A binder at this site on the HigA family antidote protein from Pseudidiomarina, an addiction module component, must satisfy mixed chemistry. Helices present aromatic and aliphatic side chains among charged ones, while an adjoining loop offers polar groups that need hydrogen-bond partners when buried. All structures and binding effects described here were computed, not measured.

Target sequence: MTKQFKPTIKRRIRHPGEIFKQQFIVRYNLKIQDAANKLHINRVQLSRFLNGHDAVTVTLARKLEVATNVSAEYWLNRQARFNLHEAQRQQHEVQAESLFG

Starting nanobody: EVQLVESGGGLVEAGGSLRLSCVASGLTSSIGAMAWFRQVPGQEREFVSHIILRAGWTYYADSVKGRFTISRDNAKNAMYLQMNELKPDDTAVYYCAAQRVGSGGLLDPSGYAFWGQGTQVTVSS

A model of the two together, with the target as the first chain:
């Protein structure tokens, strides 16, 4: 049996909130208030996360693990990957020099 | 170090009901989710239903939605599958499976580290 959300080879880097929305809210037909209650966060905080406006904190990642059984590390790693992709897409330059000549 | 034992299978006429049980023992605090899969000889294991133990969220394959209900009893470390309105197509060996905390992959057999030996369900027409 194949997973419904198996991504294609050219998939975009999704914010962790979009992943949670698709794989849990939509898949399980959850009401937003019920998901917020299970996560012990208010509805506004959850809505901001689902829409990609708030980053995953360590605290939220741990709550997501309890609620979804998907590891906190997964959620934090997805956030980091999203952040790096967004910085590259926006062409933010950084100033640094090699520690090794 | 987690052992799962299924029971409750048997022969039943179409339209009938059965209740499967799965009792977990060993290091059960390491379990984050439990599921039922089923298998017909010559086919891969098919997802039936799961429950995420801490959140209580349940999910069902489309083929059983509305007819089967998964539940648990934390005091007994048990999970149940109430199977109503059984059809000949439900005939299979039913397996209980358990997933470690944090594993993910809730619909895929590869996400489950612990498996029971299975219980036969046969639905006659």
């Amino acid at each position: 049996m194949t997973k419904q959300f198996k991504p294609t080879i050219k998939r975009r880097i999704r914010h962790p909130g979009e992943i949670f929305k698709q794989q849990f809210i939509v898949r399980y037909n959850l009401k937003i208030q019920d998901a917020a209650n299970k996560l012990h966060i208010n509805r506004v905080q959850l809505s901001r996360f689902l829409n990609g406006h708030d980053a995953v904190t360590v605290t939220l990642a741990r709550k997501l693990e309890v609620a979804t059984n998907v590891s906190a590390e997964y959620w934090l790693n997805r956030q980091a990957r999203f952040n790096l992709h967004e910085a590259q897409r926006q062409q933010h330059e950084v100033q640094a020099e090699s520690l090794f000549g | 170090e987690v052992q799962l034992v299924e029971s409750g299978g048997g022969l039943v006429e179409a339209g009938g009901s059965l209740r499967l049980s799965c009792v977990a023992s060993g290091l059960t605090s390491s379990i984050g989710a439990m599921a039922w899969f089923r298998q017909v000889p010559g086919q891969e294991r098919e997802f039936v239903s799961h429950i995420i133990l801490r959140a209580g969220w349940t999910y069902y394959a489309d083929s059983v939605k509305g007819r089967f209900t998964i539940s648990r009893d934390n005091a007994k470390n048990a999970m149940y599958l109430q199977m109503n309105e059984l059809k000949p197509d439900d005939t299979a060996v039913y397996y209980c499976a358990a997933q470690r905390v944090g594993s993910g992959g809730l619909l895929d057999p590869s996400g489950y580290a612990f498996w029971g030996q299975g219980t036969q369900v046969t639905v006659s027409s």

Numbering runs sequentially along each chain. Initially, the nanobody's CDR2 lay against the target's helices, while CDR3 hydrogen-bonded to target Asn69 and Ser71 and reached target Arg27. Each variant carried one nanobody edit and was compared with the working design, the best so far.

A55S, in CDR2, left predicted affinity about the same. Ala55 had packed on target Ala67 and hydrogen-bonded through its backbone to Lys38; serine rested on Val66 instead. Binder Arg54 gained a salt bridge to target Glu65, but binder Tyr59 lost contact with Arg27. The starting design was retained.

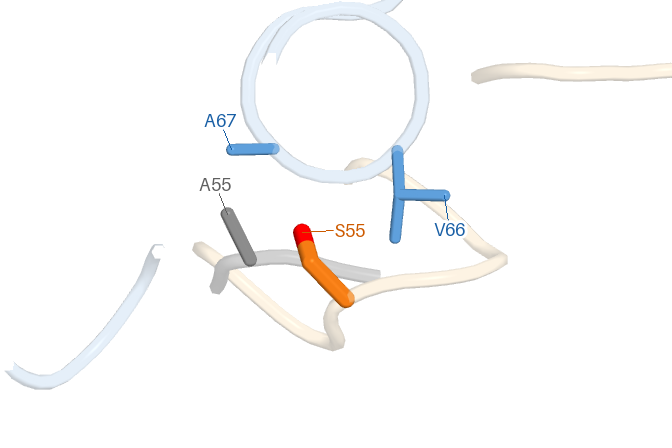
A55S beside target Val66 and Ala67, with the old side chain gray, the new one orange and target residues blue. Here and below, any dashes link polar atoms that lie close in one sampled model; the text counts only contacts that most of the models share.

G102P, in CDR3, was predicted to bind much more weakly. Gly102 had made backbone hydrogen bonds to target Asn69 and Ser71, whereas the variant had no reliable pose. Proline lacks an amide hydrogen and restricts the backbone, either of which could disrupt this pairing.

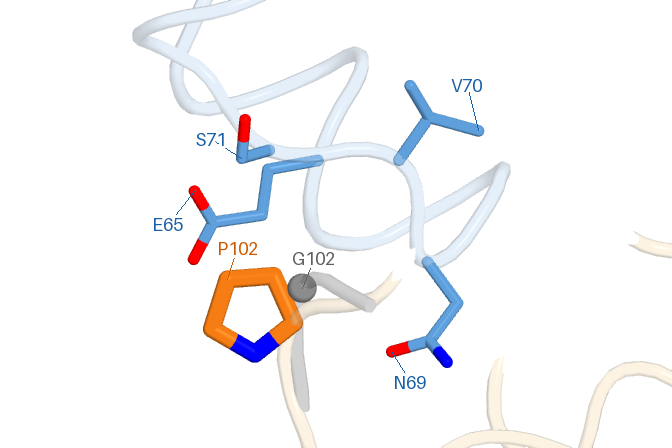
G102P with target Glu65, Asn69, Val70 and Ser71.

With G102Y, predicted affinity decreased. Tyrosine packed on target Glu65 and Ser71 and still bonded to Asn69, and binder Ile52 gained contact with Tyr28. The backbone bond to Ser71 disappeared, however, suggesting that the added packing did not compensate for disturbing the loop.

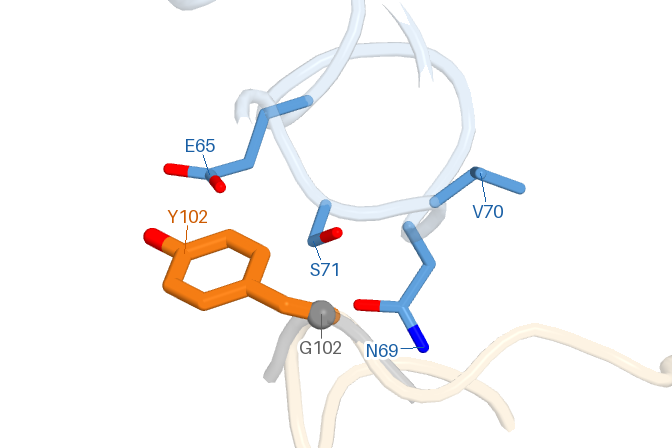
G102Y with target Glu65, Asn69, Val70 and Ser71.

L107F, in CDR3, was predicted to bind more tightly. Like leucine, phenylalanine packed on target Arg27, and binder Ile52 gained contact with Tyr28. A flat ring may cover arginine's aliphatic stem and guanidinium group better than a branched chain does. This became the working design.

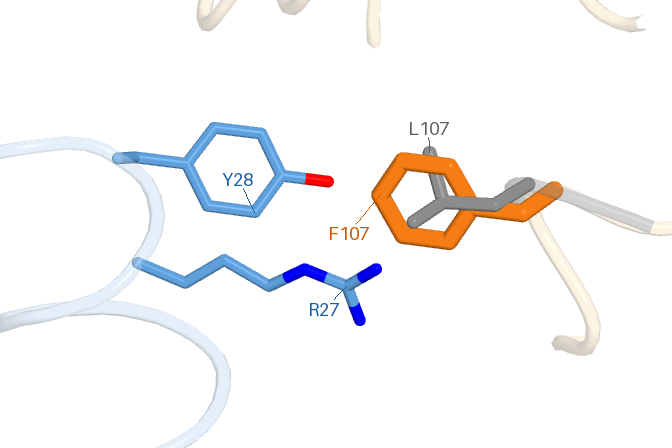
L107F with target Arg27 and Tyr28.

F107E sharply decreased predicted affinity. Glutamate replaced the packing on target Arg27 with a salt bridge, and binder Leu106 lost contact with target Phe24. The charge pair probably could not repay the cost of desolvation and the lost nonpolar surface.

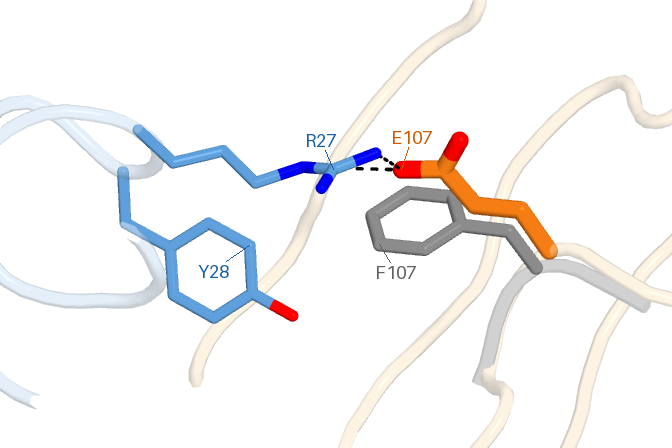
F107E with target Arg27 and Tyr28.

A55E was far less likely to bind, by the model. No dependable pose emerged to replace alanine's contacts with target Lys38 and Ala67. Despite the nearby lysine, a long, charged side chain may fit poorly this close to the helices.

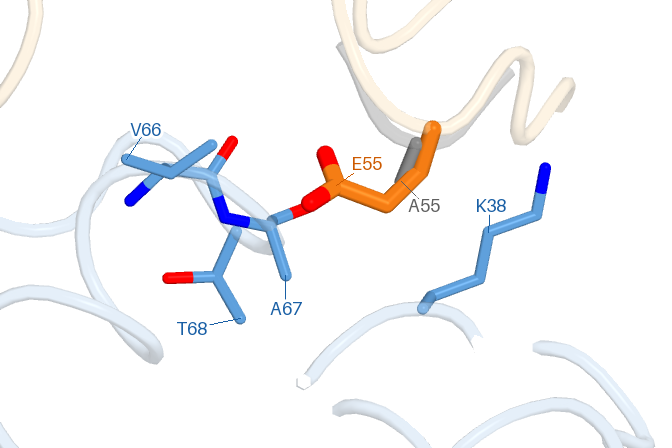
A55E laid onto the earlier design's pose, with target Lys38, Val66, Ala67 and Thr68.

For A55L, predicted affinity fell steeply. Leucine still packed on target Ala67, but the backbone hydrogen bond to Lys38 was gone. Since leucine is uncharged, this suggested that bulk alone could displace the binder's backbone here.

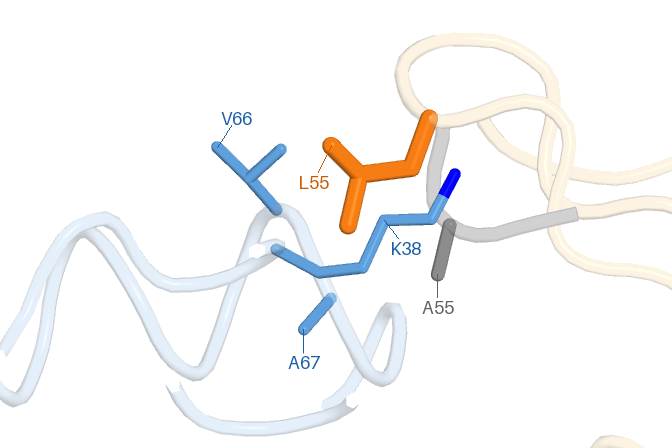
A55L with target Lys38, Val66 and Ala67.

W57F, in CDR2, was predicted to bind more weakly. Tryptophan had spanned target Phe20, Phe24, Tyr28, Leu30, Ala35, Lys38 and Ala67; phenylalanine retained only Leu30. Binder Ile52 also lost Tyr28, although binder Arg54 gained a salt bridge and a hydrogen bond to Glu65. The smaller ring apparently underfilled this largely hydrophobic pocket.

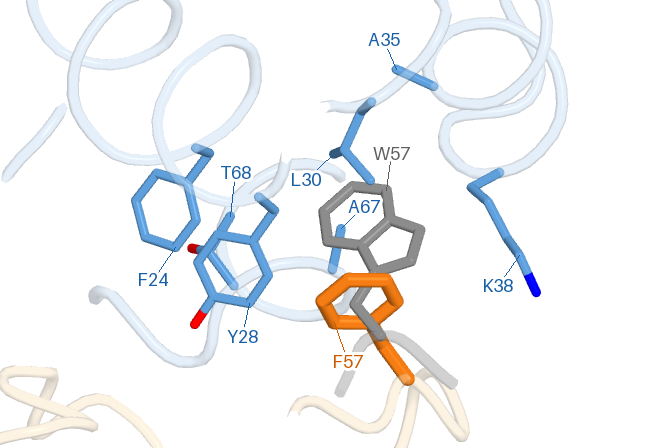
W57F with target Phe24, Tyr28, Leu30, Ala35, Lys38, Ala67 and Thr68.

G102L produced a large decrease in predicted affinity. Leucine packed on target Glu65 and Ser71 and kept a backbone bond to Asn69, but the bond to Ser71 was lost, as was that between binder Gly104 and Asn69. Together with proline and tyrosine, this suggested that the loop depended on glycine's small size or flexibility.

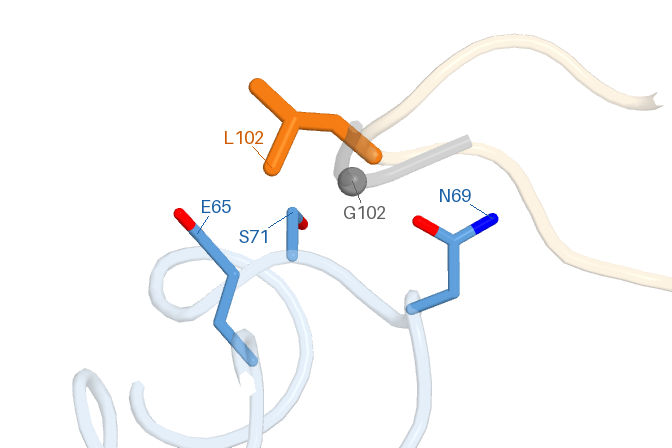
G102L with target Glu65, Asn69 and Ser71.

F107S made binding far less likely, by the model. Serine only grazed target Arg27, where phenylalanine had packed. As with glutamate, the result was consistent with a need for broad nonpolar coverage of the arginine.

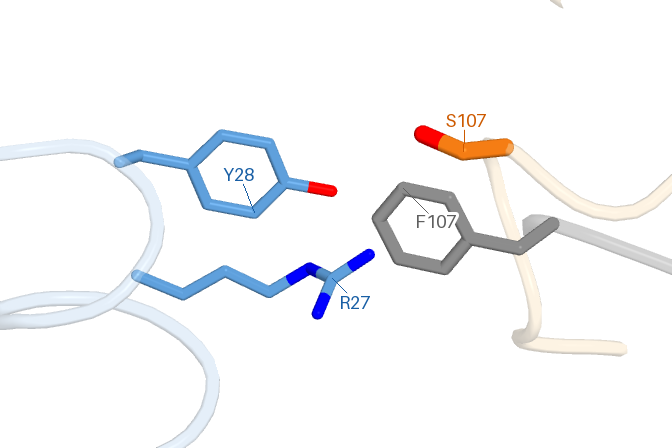
F107S with target Arg27 and Tyr28.

I52T, in CDR2, was predicted to bind much more weakly. Isoleucine had packed on target Tyr28 and Thr68; the smaller, more polar threonine merely brushed Val66, Ala67 and Thr68. Binder His50 lost its packing on Tyr28, Ala55 its bond to Lys38, and Trp57 its contact with Ala35. Although binder Arg54 gained packing and a salt bridge with Glu65, the pattern suggested that isoleucine braced its neighbors.

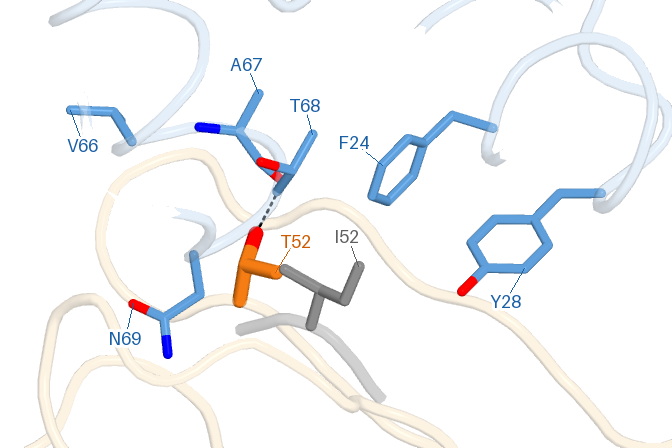
I52T with target Phe24, Tyr28, Val66, Ala67, Thr68 and Asn69.

Predicted affinity decreased with G104Y, in CDR3. Gly104 had paired with the backbone of target Asn69, while tyrosine made no persistent target contact. Adding a ring may have prevented the turn that presented this backbone to the target.

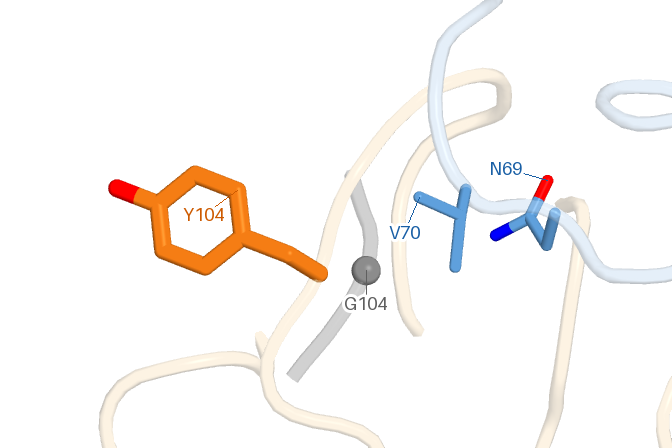
G104Y with target Asn69 and Val70.

I52F greatly decreased predicted affinity. Phenylalanine kept isoleucine's contacts with target Tyr28 and Thr68 and added Phe24 and Asn69, while binder Val101 reached Glu65. Binder Trp57, however, lost Tyr28. The ring may have crowded the tryptophan, so position 52 appeared sensitive to both larger and smaller side chains.

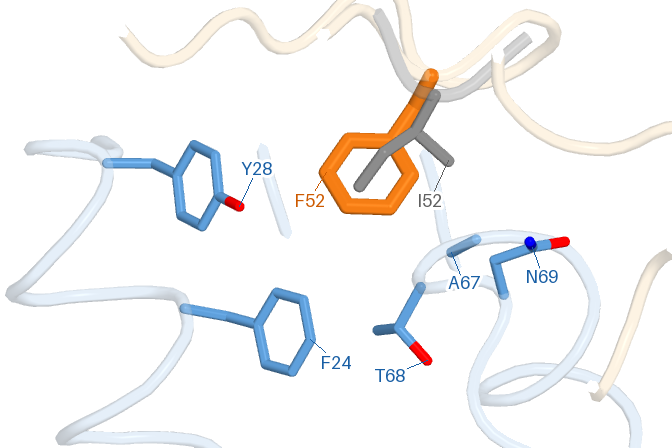
I52F with target Phe24, Tyr28, Ala67, Thr68 and Asn69.

A55S, now made alongside Phe107, was predicted to bind more tightly. Serine preserved alanine's backbone bond to target Lys38 and packing on Ala67, and added a hydrogen bond to the Ala67 backbone; binder Ile52 lost Tyr28. A compact hydroxyl plausibly suited this confined spot, though the contacts did not reveal why it had settled differently in the starting design. The edit joined the working design.

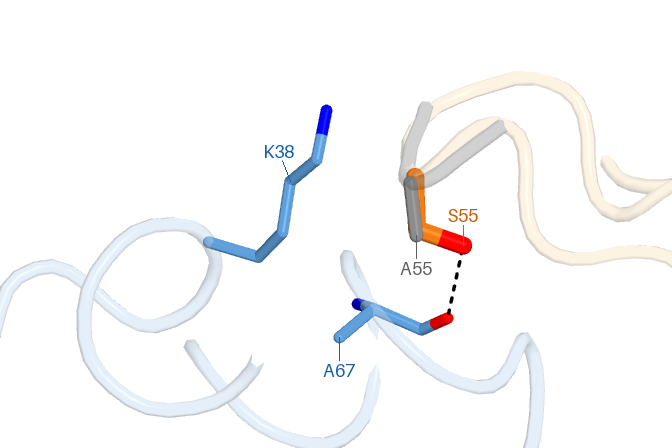
A55S with target Lys38 and Ala67.

S103A, in CDR3, made no appreciable difference to predicted affinity. Alanine kept serine's backbone pairing with target Asn69, implying that the hydroxyl contributed little. Ser103 was retained.

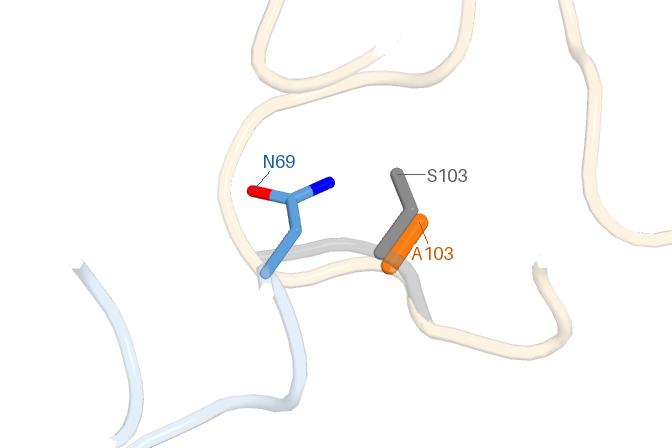
S103A with target Asn69.

With R54S, in CDR2, predicted affinity increased. Serine packed on target Val66 as arginine had, and binder Ser55 gained packing on Lys38. Removing a long, charged side chain may have let the loop settle closer; arginine's salt bridge to Glu65 had appeared only in variants that brought no improvement. The edit was carried forward.

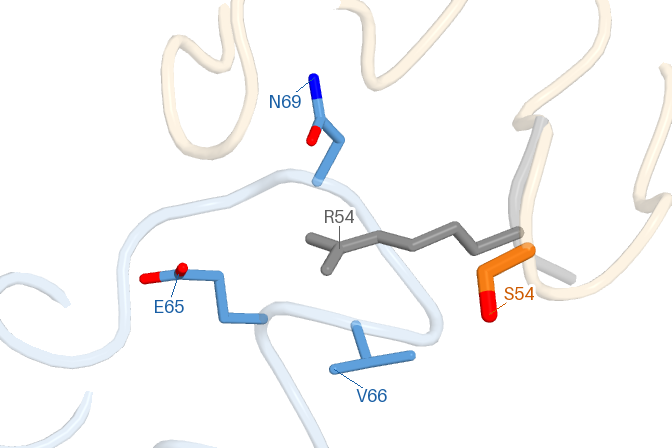
R54S with target Glu65, Val66 and Asn69.

S55D was far less likely to bind, by the model. Serine had packed on and hydrogen-bonded to target Lys38 and Ala67, but aspartate yielded no trustworthy pose. A carboxylate cannot donate a hydrogen bond to the Ala67 backbone and is costly to bury. With glutamate and leucine, it pointed to a preference for small, neutral residues.

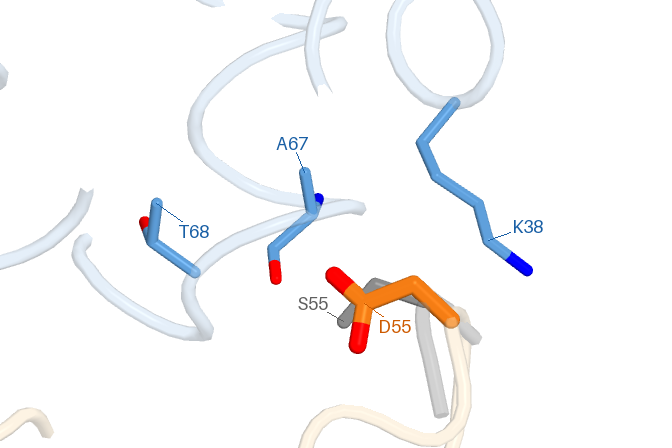
S55D with target Lys38, Ala67 and Thr68.

The best design overall was R54S+A55S+L107F. It was predicted to bind much more tightly than the starting nanobody, with a confidently modelled interface.

Final sequence: EVQLVESGGGLVEAGGSLRLSCVASGLTSSIGAMAWFRQVPGQEREFVSHIILSSGWTYYADSVKGRFTISRDNAKNAMYLQMNELKPDDTAVYYCAAQRVGSGGLFDPSGYAFWGQGTQVTVSS

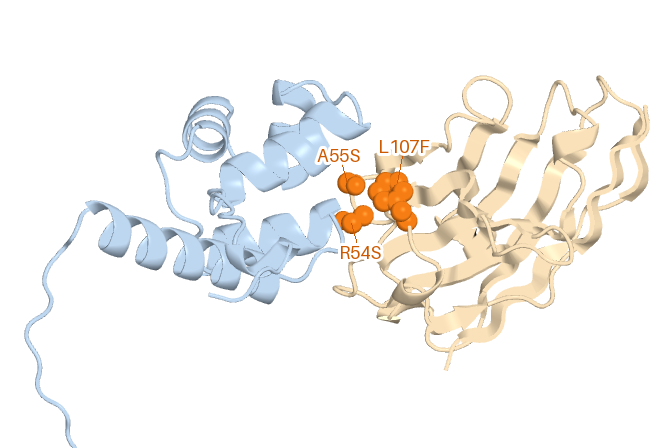
The final complex, with the target pale blue, the binder pale orange and side chains that differ from the start as orange spheres.

Against this target, the predictions favored a binder that filled the helical surface closely. In CDR2, that meant tryptophan at 57 for the pocket around target Phe20, Phe24, Tyr28 and Leu30, a medium-sized aliphatic isoleucine at 52 against Thr68, and small, neutral serines at 54 and 55 beside Val66, Ala67 and Lys38. Binder His50 and Tyr59 also contacted target Tyr28, and binder Gln99 and Arg100 bonded to Asn69, but none of these was varied.

In CDR3, the predictions favored phenylalanine at 107 over target Arg27 and Tyr28, and glycines at 102 and 104 for backbone bonding to Asn69, with serine or alanine at 103. They disfavored bulk at 55, 102 and 104, proline at 102, smaller side chains at 52, 57 and 107, phenylalanine at 52, and acidic residues at 55 or 107, even with a positive target residue nearby.